Designing an antibody Fv against the glutaredoxin-like protein NrdH

A loop methionine, touched by both antibody chains, is the landmark of this site on NrdH, a glutaredoxin-like protein from Bacilli. All structures and binding outcomes here are predicted rather than measured.

Target sequence: MVTVFSKNNCMQCNMVKKWLADKAVQFKEINIDDEPQYIEQIKAMGFMAAPIIVKDEVSFSGFRPAELAKLV

Starting Fv: VH: EVQLVESGGGLIQPGGSLRLSCSASEFTISDYEMTWVRQAPGKGLEWVSIIFKSGVTRYADSVKGRFSISRDDSRNTLYLQMNSLRAEDTAVYYCARVQFSYIGGRLSRFLDIWGQGTMVTVSS VL: QSALTQPPSASGSPGQSVTISCTGTRSDIGFIEDVSWYQQHPGKAPKLIISEVSKRASGVPARFSGSKSGNRASLTVSGLQTEDEADYYCSSVNAVKQEIVFGTGTKVTVL

Backbone model:
Amino acid sequence: MVTVFSKNNCMQCNMVKKWLADKAVQFKEINIDDEPQYIEQIKAMGFMAAPIIVKDEVSFSGFRPAELAKLV
Amino acid sequence: EVQLVESGGGLIQPGGSLRLSCSASEFTISDYEMTWVRQAPGKGLEWVSIIFKSGVTRYADSVKGRFSISRDDSRNTLYLQMNSLRAEDTAVYYCARVQFSYIGGRLSRFLDIWGQGTMVTVSS
Amino acid sequence: QSALTQPPSASGSPGQSVTISCTGTRSDIGFIEDVSWYQQHPGKAPKLIISEVSKRASGVPARFSGSKSGNRASLTVSGLQTEDEADYYCSSVNAVKQEIVFGTGTKVTVL
């Protein structure tokens, strides 16, 4: 299961979600504006900004097609 | 009177090692993200490394694999272990406290407390 | 090479205004949502003057103001005084690399 941590007014977040949808990759979105309790989890993982993409033990940030392709 | 005081700088030959210390007063370093920033003589500020509250660390590409950030909570002290030093590592090294806020959908980080710096010179 | 671009210098006479820009590359532009500004006098450590785009740090005079429009952040020093002669750096986060980044720095001279 792919998890995307996102926020409002985030162009790279929208690009990630569109990319995953276009490839028919199922994902769970956690929007930190709607669920701010997840901000501490983002900090604990060592990330400073959204989007953050997590699958199993793999995590990265930003719209990175080379990394996203590995999730397919 | 929240303060940060760096120490441990000095003159070292290329390939050498040095450990910098940053002592905090009037706050607990494990409650914050802490960072190192350096400045080569006559040059601008360059971010070096950060340690998060969780203990996760991140490094600039220029120092990755050679430098190690850590902290000792019992001494309330931040460290930067610098190995395989190069001439381009010559700089004043500052430690700083990182503040975080989330306001209006914006994640903000800023360095609200800086130490006075400690000079590292790497020269043969 | 993750630096925000600032003009290398700016100058003004006492009482005038100086504005310093801070811009990223296209890959960094969508991440200039937050900016902070630091003042550094010669031989001294940097000091936070503006955080959260426009919030003055404690004890910073009202003549310092910050703003952001799109991919450009700006620091304005109005009513320029001789003690404002210093280097100024912006800072933000590179969201892709998850790194703190600084601007190239601007030397402000009071004429």
């Amino acid at each position: 299961m792919v998890t995307v941590f996102s926020k409002n007014n985030c162009m790279q977040c929208n690009m990630v979600k569109k990319w995953l949808a276009d490839k028919a990759v199922q994902f769970k979105e956690i929007n930190i504006d709607d669920e701010p309790q997840y901000i501490e989890q983002i900090k604990a993982m060592g990330f400073m900004a959204a989007p953050i993409i997590v699958k199993d033990e793999v995590s990265f940030s930003g719209f990175r097609p080379a990394e996203l392709a590995k999730l397919v | 009177e929240v303060q940060l005081v760096e120490s441990g700088g000095g003159l070292i030959q290329p390939g050498g090692s040095l450990r910098l210390s940053c002592s905090a007063s009037e706050f607990t370093i494990s409650d914050y993200e802490m960072t190192w920033v350096r400045q080569a003589p006559g040059k601008g500020l360059e971010w070096v490394s950060i340690i998060f509250k969780s203990g996760v660390t991140r490094y600039a590409d220029s120092v990755k694999g050679r430098f190690s950030i850590s902290r000792d909570d019992s001494r309330n002290t931040l460290y930067l272990q610098m190995n395989s030093l190069r001439a381009e590592d010559t700089a004043v090294y500052y430690c700083a406290r990182v503040q975080f806020s989330y306001i209006g959908g914006r994640l903000s980080r800023f360095l609200d407390i800086w130490g006075q710096g400690t000079m590292v010179t790497v020269s043969s | 090479q993750s630096a925000l671009t600032q003009p290398p210098s700016a100058s003004g006479s006492p009482g005038q205004s100086v504005t310093i820009s801070c811009t990223g590359t296209r890959s960094d532009i969508g991440f200039i949502e937050d900016v902070s500004w630091y003042q550094q006098h010669p031989g001294k450590a940097p000091k936070l003057i503006i955080s959260e785009v426009s919030k003055r740090a404690s004890g910073v005079p009202a003549r310092f103001s910050g703003s952001k429009s799109g991919n450009r952040a700006s620091l304005t020093v109005s009513g320029l005084q001789t003690e404002d002669e210093a280097d100024y750096y912006c800072s933000s986060v590179n969201a892709v690399k998850q790194e703190i980044v600084f601007g190239t720095g601007t030397k402000v001279t009071v004429l």

That methionine is Met48. Numbering is sequential along each chain; binder residues are marked VH or VL, and unmarked ones are the target's. Each design is compared with the parent sequence, the best so far, and edits carry forward only where stated.

Problem: What does VL E33D, in CDR-L1, do to predicted binding?

Solution: The design ranks far lower. VL Glu33 forms a salt bridge with Lys7, whereas the variant has no reliable pose. Aspartate keeps the charge, so its shorter reach may be the trouble.

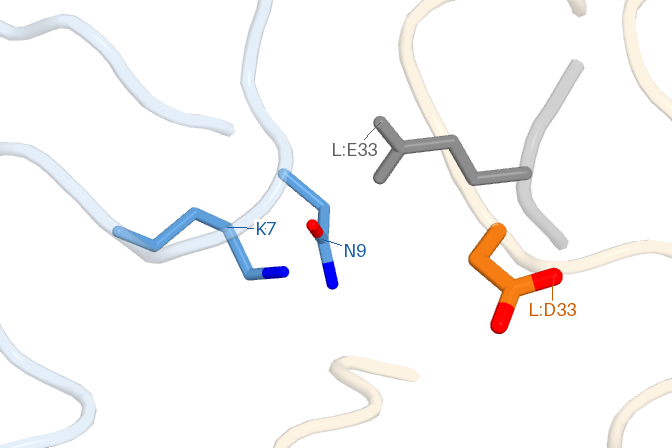
VL E33D beside Lys7 and Asn9, with the old side chain gray, the new one orange and target residues blue. Dashes in these pictures mark polar contacts in a single prediction; only those that persist from model to model count as bonds in the text.

Problem: How does VH G105E, in CDR-H3, fare?

Solution: Its rank is about unchanged. Glycine only grazes Lys7 and Asp33, while glutamate hydrogen-bonds to Asn8 and rests against Asp33. Packing lost at VH Val56 and VH Tyr102 may offset the gain.

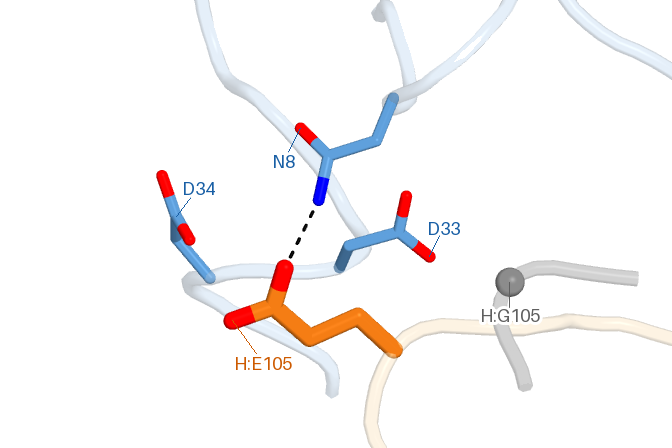
VH G105E with Asn8, Asp33 and Asp34.

Problem: What follows from pairing VH Y102F in CDR-H3 with VL S27T in CDR-L1?

Solution: Predicted binding is worse, and the pose is uncertain. VH Tyr102 lies against Ile32, Asp33 and Ile39 and hydrogen-bonds to Asp33; VL Ser27 has no consistent contact. The missing tyrosine hydroxyl is a plausible cause, but neither edit is tested alone.

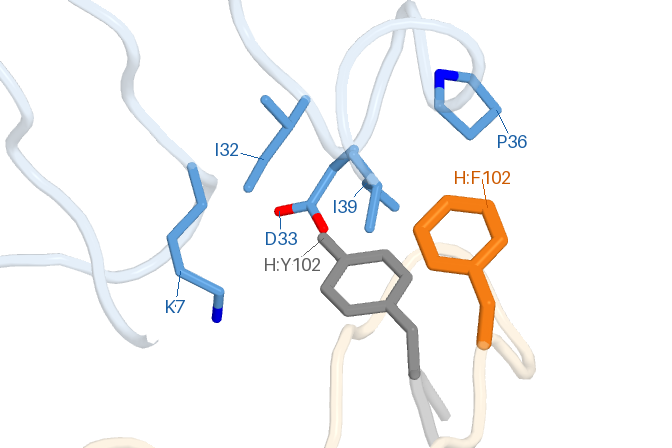
VH Y102F near Ile32, Asp33 and Ile39.

Problem: Where does VH F100M, in CDR-H3, rank?

Solution: Far lower, with no dependable placement. The phenylalanine ring packs against Ile39 and Lys43, and flexible methionine probably cannot supply the same flat, rigid surface.

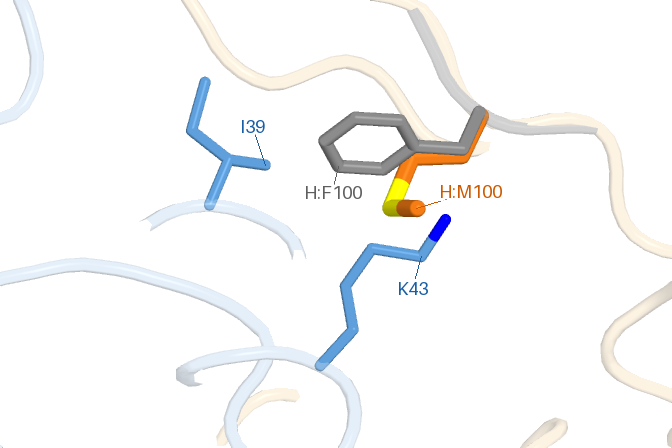
VH F100M overlaid on the parent pose, with Ile39 and Lys43.

Problem: How does the interface respond to VH S54F in CDR-H2?

Solution: The modelled interface deteriorates sharply. Serine touches Ala44 and hydrogen-bonds to its backbone; the variant cannot be placed confidently. Phenylalanine lacks the hydroxyl and may be too bulky beside this helix.

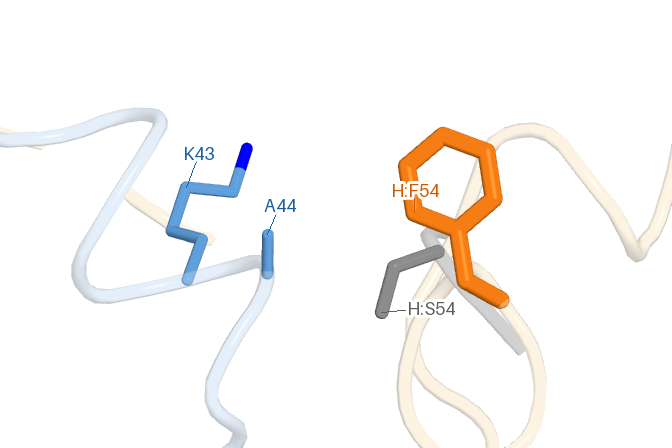
VH S54F beside Lys43 and Ala44.

Problem: What is the effect of VH Y102E?

Solution: The design ranks lower and has no settled pose. Glutamate removes the ring that covers Ile32 and Ile39, and its charge may repel Asp33, the tyrosine's hydrogen-bond partner.

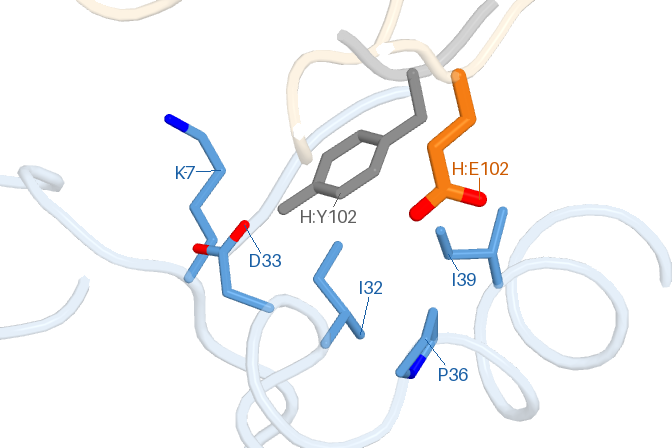
VH Y102E overlaid on the parent pose, near Ile32, Asp33 and Ile39.

Problem: How does VH L107M, in CDR-H3, compare?

Solution: It ranks higher and becomes the parent sequence. Leucine contacts Ile32, whereas methionine reaches Ile42, Met48 and Ala49, suggesting that an unbranched chain fits this hydrophobic patch better. VH Arg109 gains a hydrogen bond to the Phe47 backbone, although CDR-H2 gives up contacts with Ala44 and Gly46.

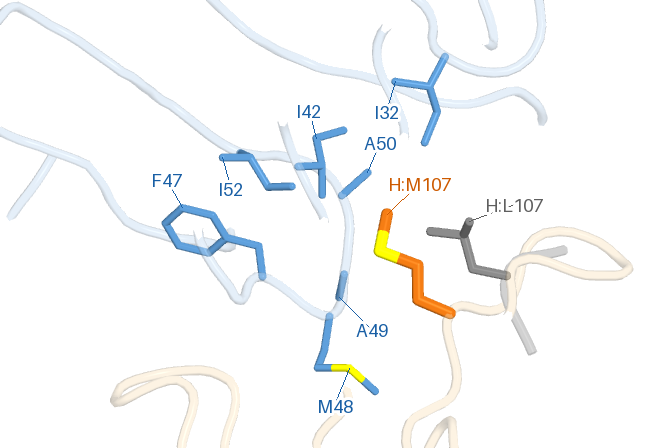
VH L107M among Ile32, Ile42, Met48 and Ala49.

Problem: What happens with VH E33L, in CDR-H1?

Solution: It is predicted to bind far worse, and no clear pose emerges. Glutamate only brushes Lys43, so direct contact explains little, though attraction between their charges may matter.

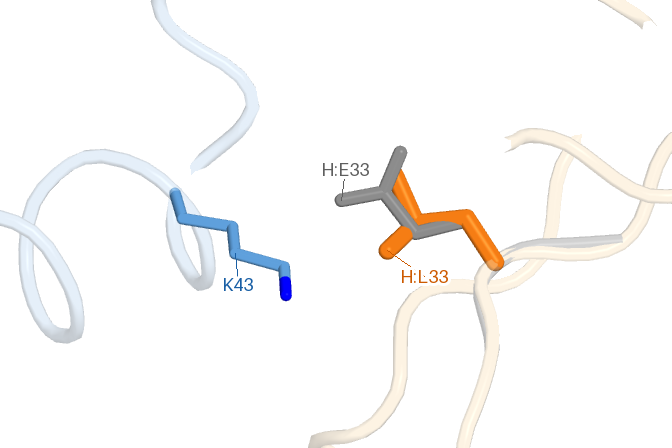
VH E33L overlaid on the parent pose, with Lys43.

Problem: Where does VH Y102I stand?

Solution: It ranks far lower, without a trustworthy pose. Isoleucine is hydrophobic, but it cannot reproduce tyrosine's hydrogen bond to Asp33 and probably fits differently against Ile32 and Ile39.

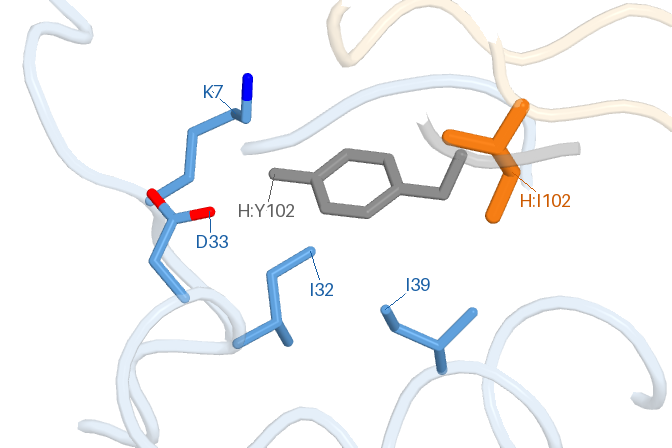
VH Y102I with Lys7, Ile32, Asp33 and Ile39.

Problem: What does VH S108I do in CDR-H3?

Solution: The modelled interface deteriorates. Serine skims Met48, while isoleucine finds no lasting partner. The cost may be indirect: VH Met107 leaves Ile42 and VH Arg109 shifts its hydrogen bond from the Phe47 backbone to that of Met48, even as CDR-H2 regains contacts.

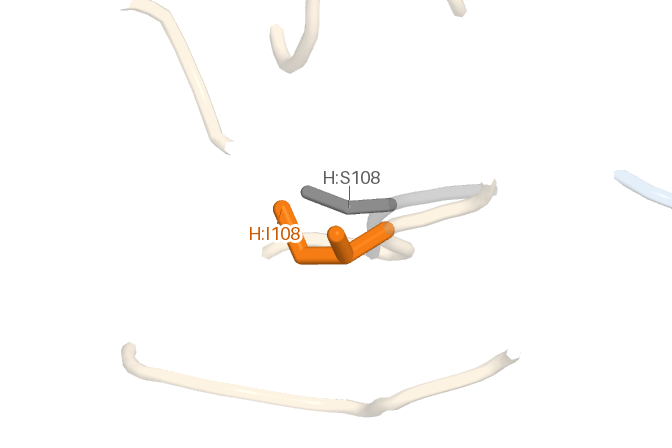
VH S108I, with the parent binder overlaid on the new pose and no target residue close enough to draw.

Problem: How does VL D34I, in CDR-L1, turn out?

Solution: It ranks lower, and its placement is doubtful. Aspartate sits against Met48, which might seem to invite a hydrophobic replacement, so that contact does not explain the result.

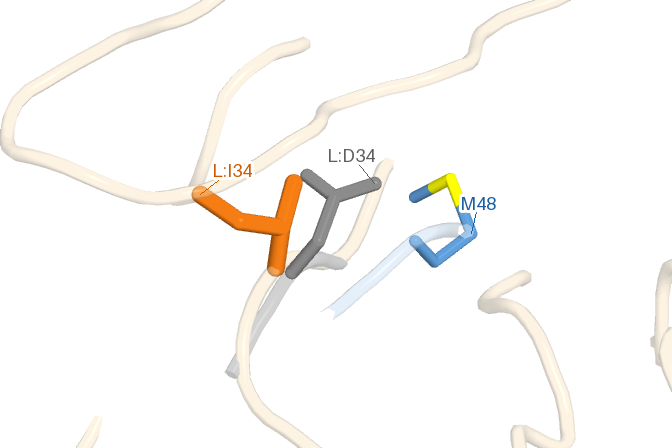
VL D34I overlaid on the parent pose, with Met48.

Problem: What comes of VH E33N?

Solution: The design is predicted to bind worse. Asparagine, like glutamate, only brushes Lys43; elsewhere, contacts with Ala44 and Lys7 appear while VH Met107 loses Ile42. With both leucine and asparagine ranking lower, the negative charge seems to count.

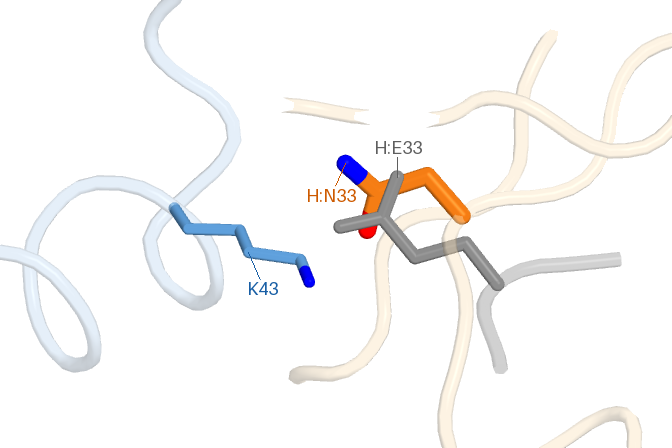
VH E33N beside Lys43.

Problem: What changes with VL A95S, in CDR-L3?

Solution: The modelled interface improves, and the edit is kept. Alanine scarcely meets Ser61, whereas serine hydrogen-bonds to it through the backbone and also bonds to Gln12. A small hydroxyl appears to suit this polar edge. CDR-H2 also gains contacts, though VH Met107 loses Ile42.

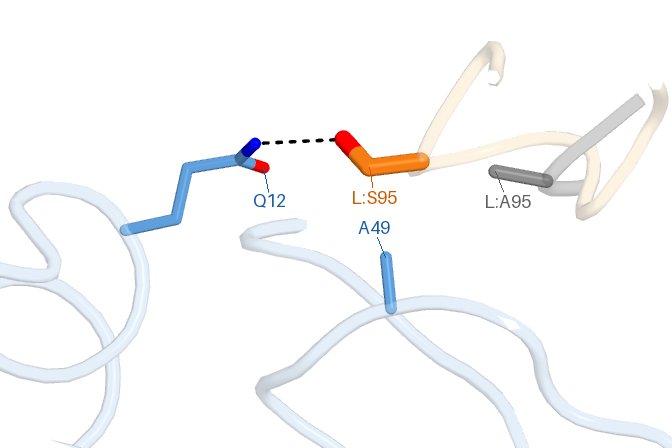
VL A95S with Gln12 and Ala49.

Problem: How does VH Y102L fare?

Solution: It ranks far lower and yields no convincing pose. Tyrosine now touches Lys7 as well as Ile32, Asp33 and Ile39. Every replacement tried ranks lower, suggesting that ring and hydroxyl work together.

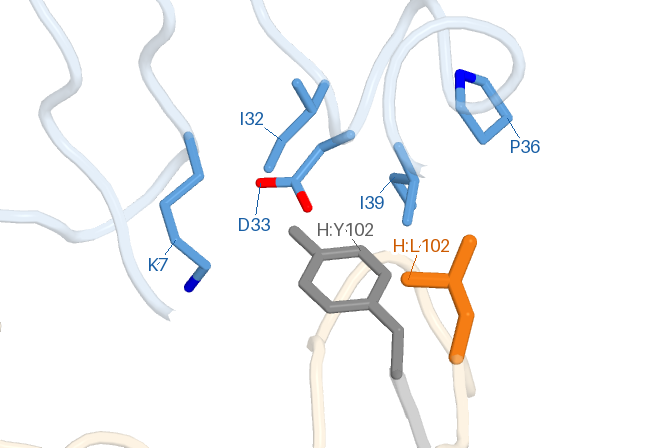
VH Y102L near Lys7, Ile32, Asp33 and Ile39.

Problem: What results from VH R109P in CDR-H3 together with VL G30E in CDR-L1?

Solution: The pair is predicted to bind better, and both edits carry forward. Arginine packs against Met48 and hydrogen-bonds to its backbone, while proline hardly reaches it. Neither residue at VL position 30 holds a target contact.

Elsewhere, salt bridges form from VH Glu33 to Lys43 and from VH Lys53 to Glu40. These may outweigh a lost hydrogen bond to Ala44 and lost packing on Ile32 and Ile39, but neither edit can be credited alone.

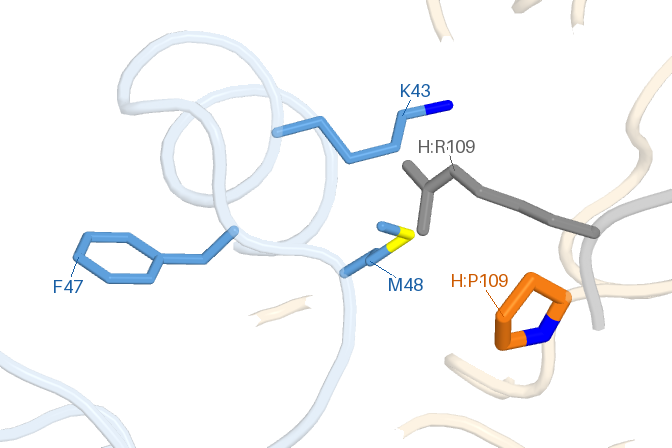
VH R109P with Lys43, Phe47 and Met48.

Problem: Where does VH F52I, in CDR-H2, rank?

Solution: Lower than the parent sequence. Phenylalanine spans Lys43, Gly46, Phe47 and Met48, but isoleucine retains only Lys43, so the ring's breadth probably matters. VL Ser95 also trades its Gln12 hydrogen bond for one to the Ala50 backbone.

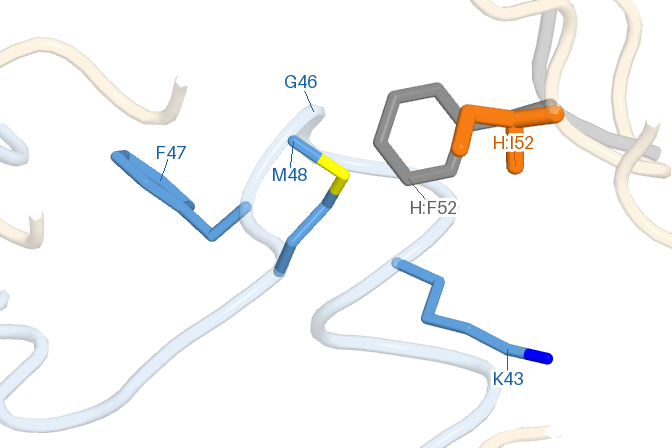
VH F52I with Lys43, Gly46, Phe47 and Met48.

Problem: What is the effect of VL Q98R, in CDR-L3?

Solution: The design ranks higher and becomes the parent sequence. Glutamine hydrogen-bonds to Ser61 and the backbones of Met48 and Ala49. Arginine keeps the packing on Phe47 but bonds to the backbones of Met45 and Gly46, where carbonyls at a helix end plausibly welcome positive charge. VH Arg106 also gains a salt bridge to Asp33, while VH Arg58 releases Gly46.

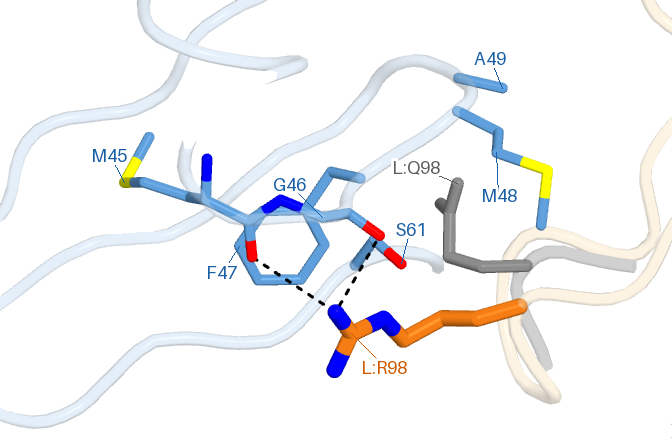
VL Q98R near Met45, Gly46, Phe47 and Ser61.

Problem: What does restoring leucine with VH M107L do?

Solution: Predicted binding is far worse. Methionine contacts Ile32, Ile39, Ile42 and Met48, and its backbone hydrogen-bonds to Lys7. Leucine touches only Met48 and Ala49, again suggesting that this patch needs methionine's reach and flexibility.

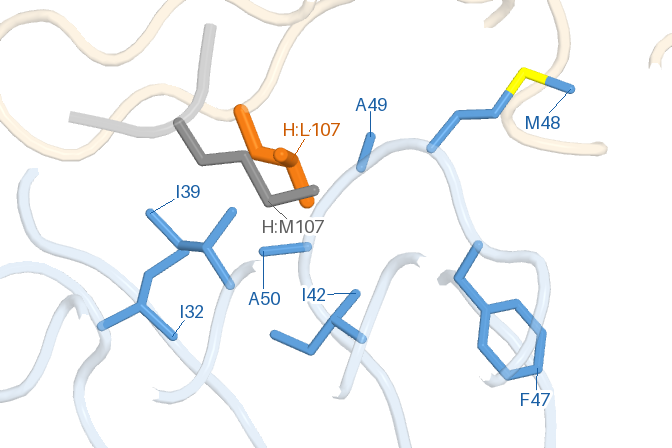
VH M107L among Ile32, Ile39, Ile42, Met48 and Ala49.

The best design carries VH L107M and R109P with VL G30E, A95S and Q98R. It ranks far higher than the start, and its interface is confidently predicted.

Final Fv: VH: EVQLVESGGGLIQPGGSLRLSCSASEFTISDYEMTWVRQAPGKGLEWVSIIFKSGVTRYADSVKGRFSISRDDSRNTLYLQMNSLRAEDTAVYYCARVQFSYIGGRMSPFLDIWGQGTMVTVSS VL: QSALTQPPSASGSPGQSVTISCTGTRSDIEFIEDVSWYQQHPGKAPKLIISEVSKRASGVPARFSGSKSGNRASLTVSGLQTEDEADYYCSSVNSVKREIVFGTGTKVTVL

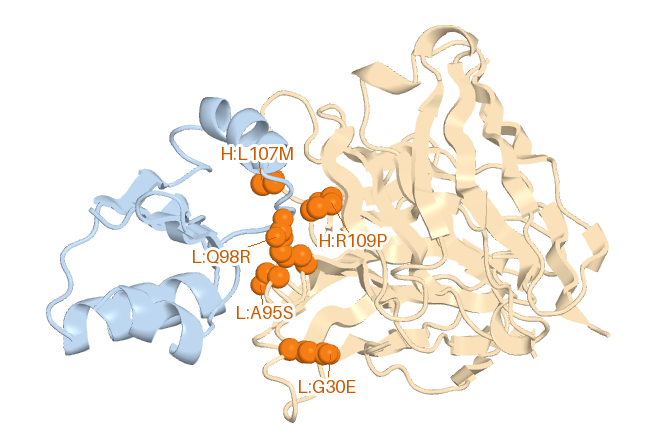
The final complex, with the target pale blue, the binder pale orange and side chains that differ from the start as orange spheres.

The predictions favor a hydrophobic core around Met48: flexible VH Met107 reaching the target's isoleucines, with aromatic VH Phe52 and VH Phe100 against Lys43 and Met48. Around it they favor matched polar groups: VH Glu33 facing Lys43, VL Asp34 facing Lys7, VL Ser95 bonding to Gln12, and VL Arg98 bonding to the Met45 and Gly46 backbones. VL Glu33, which ends up bonded to the Met11 and Gln12 backbones, is preferred to aspartate. VH Tyr102 is preferred wherever tested, although it is not among the final contacts.

The predictions disfavor bulk at VH position 54, isoleucine at VH position 108, non-aromatic replacements for the contacting rings, and shortening or neutralizing the interface acids.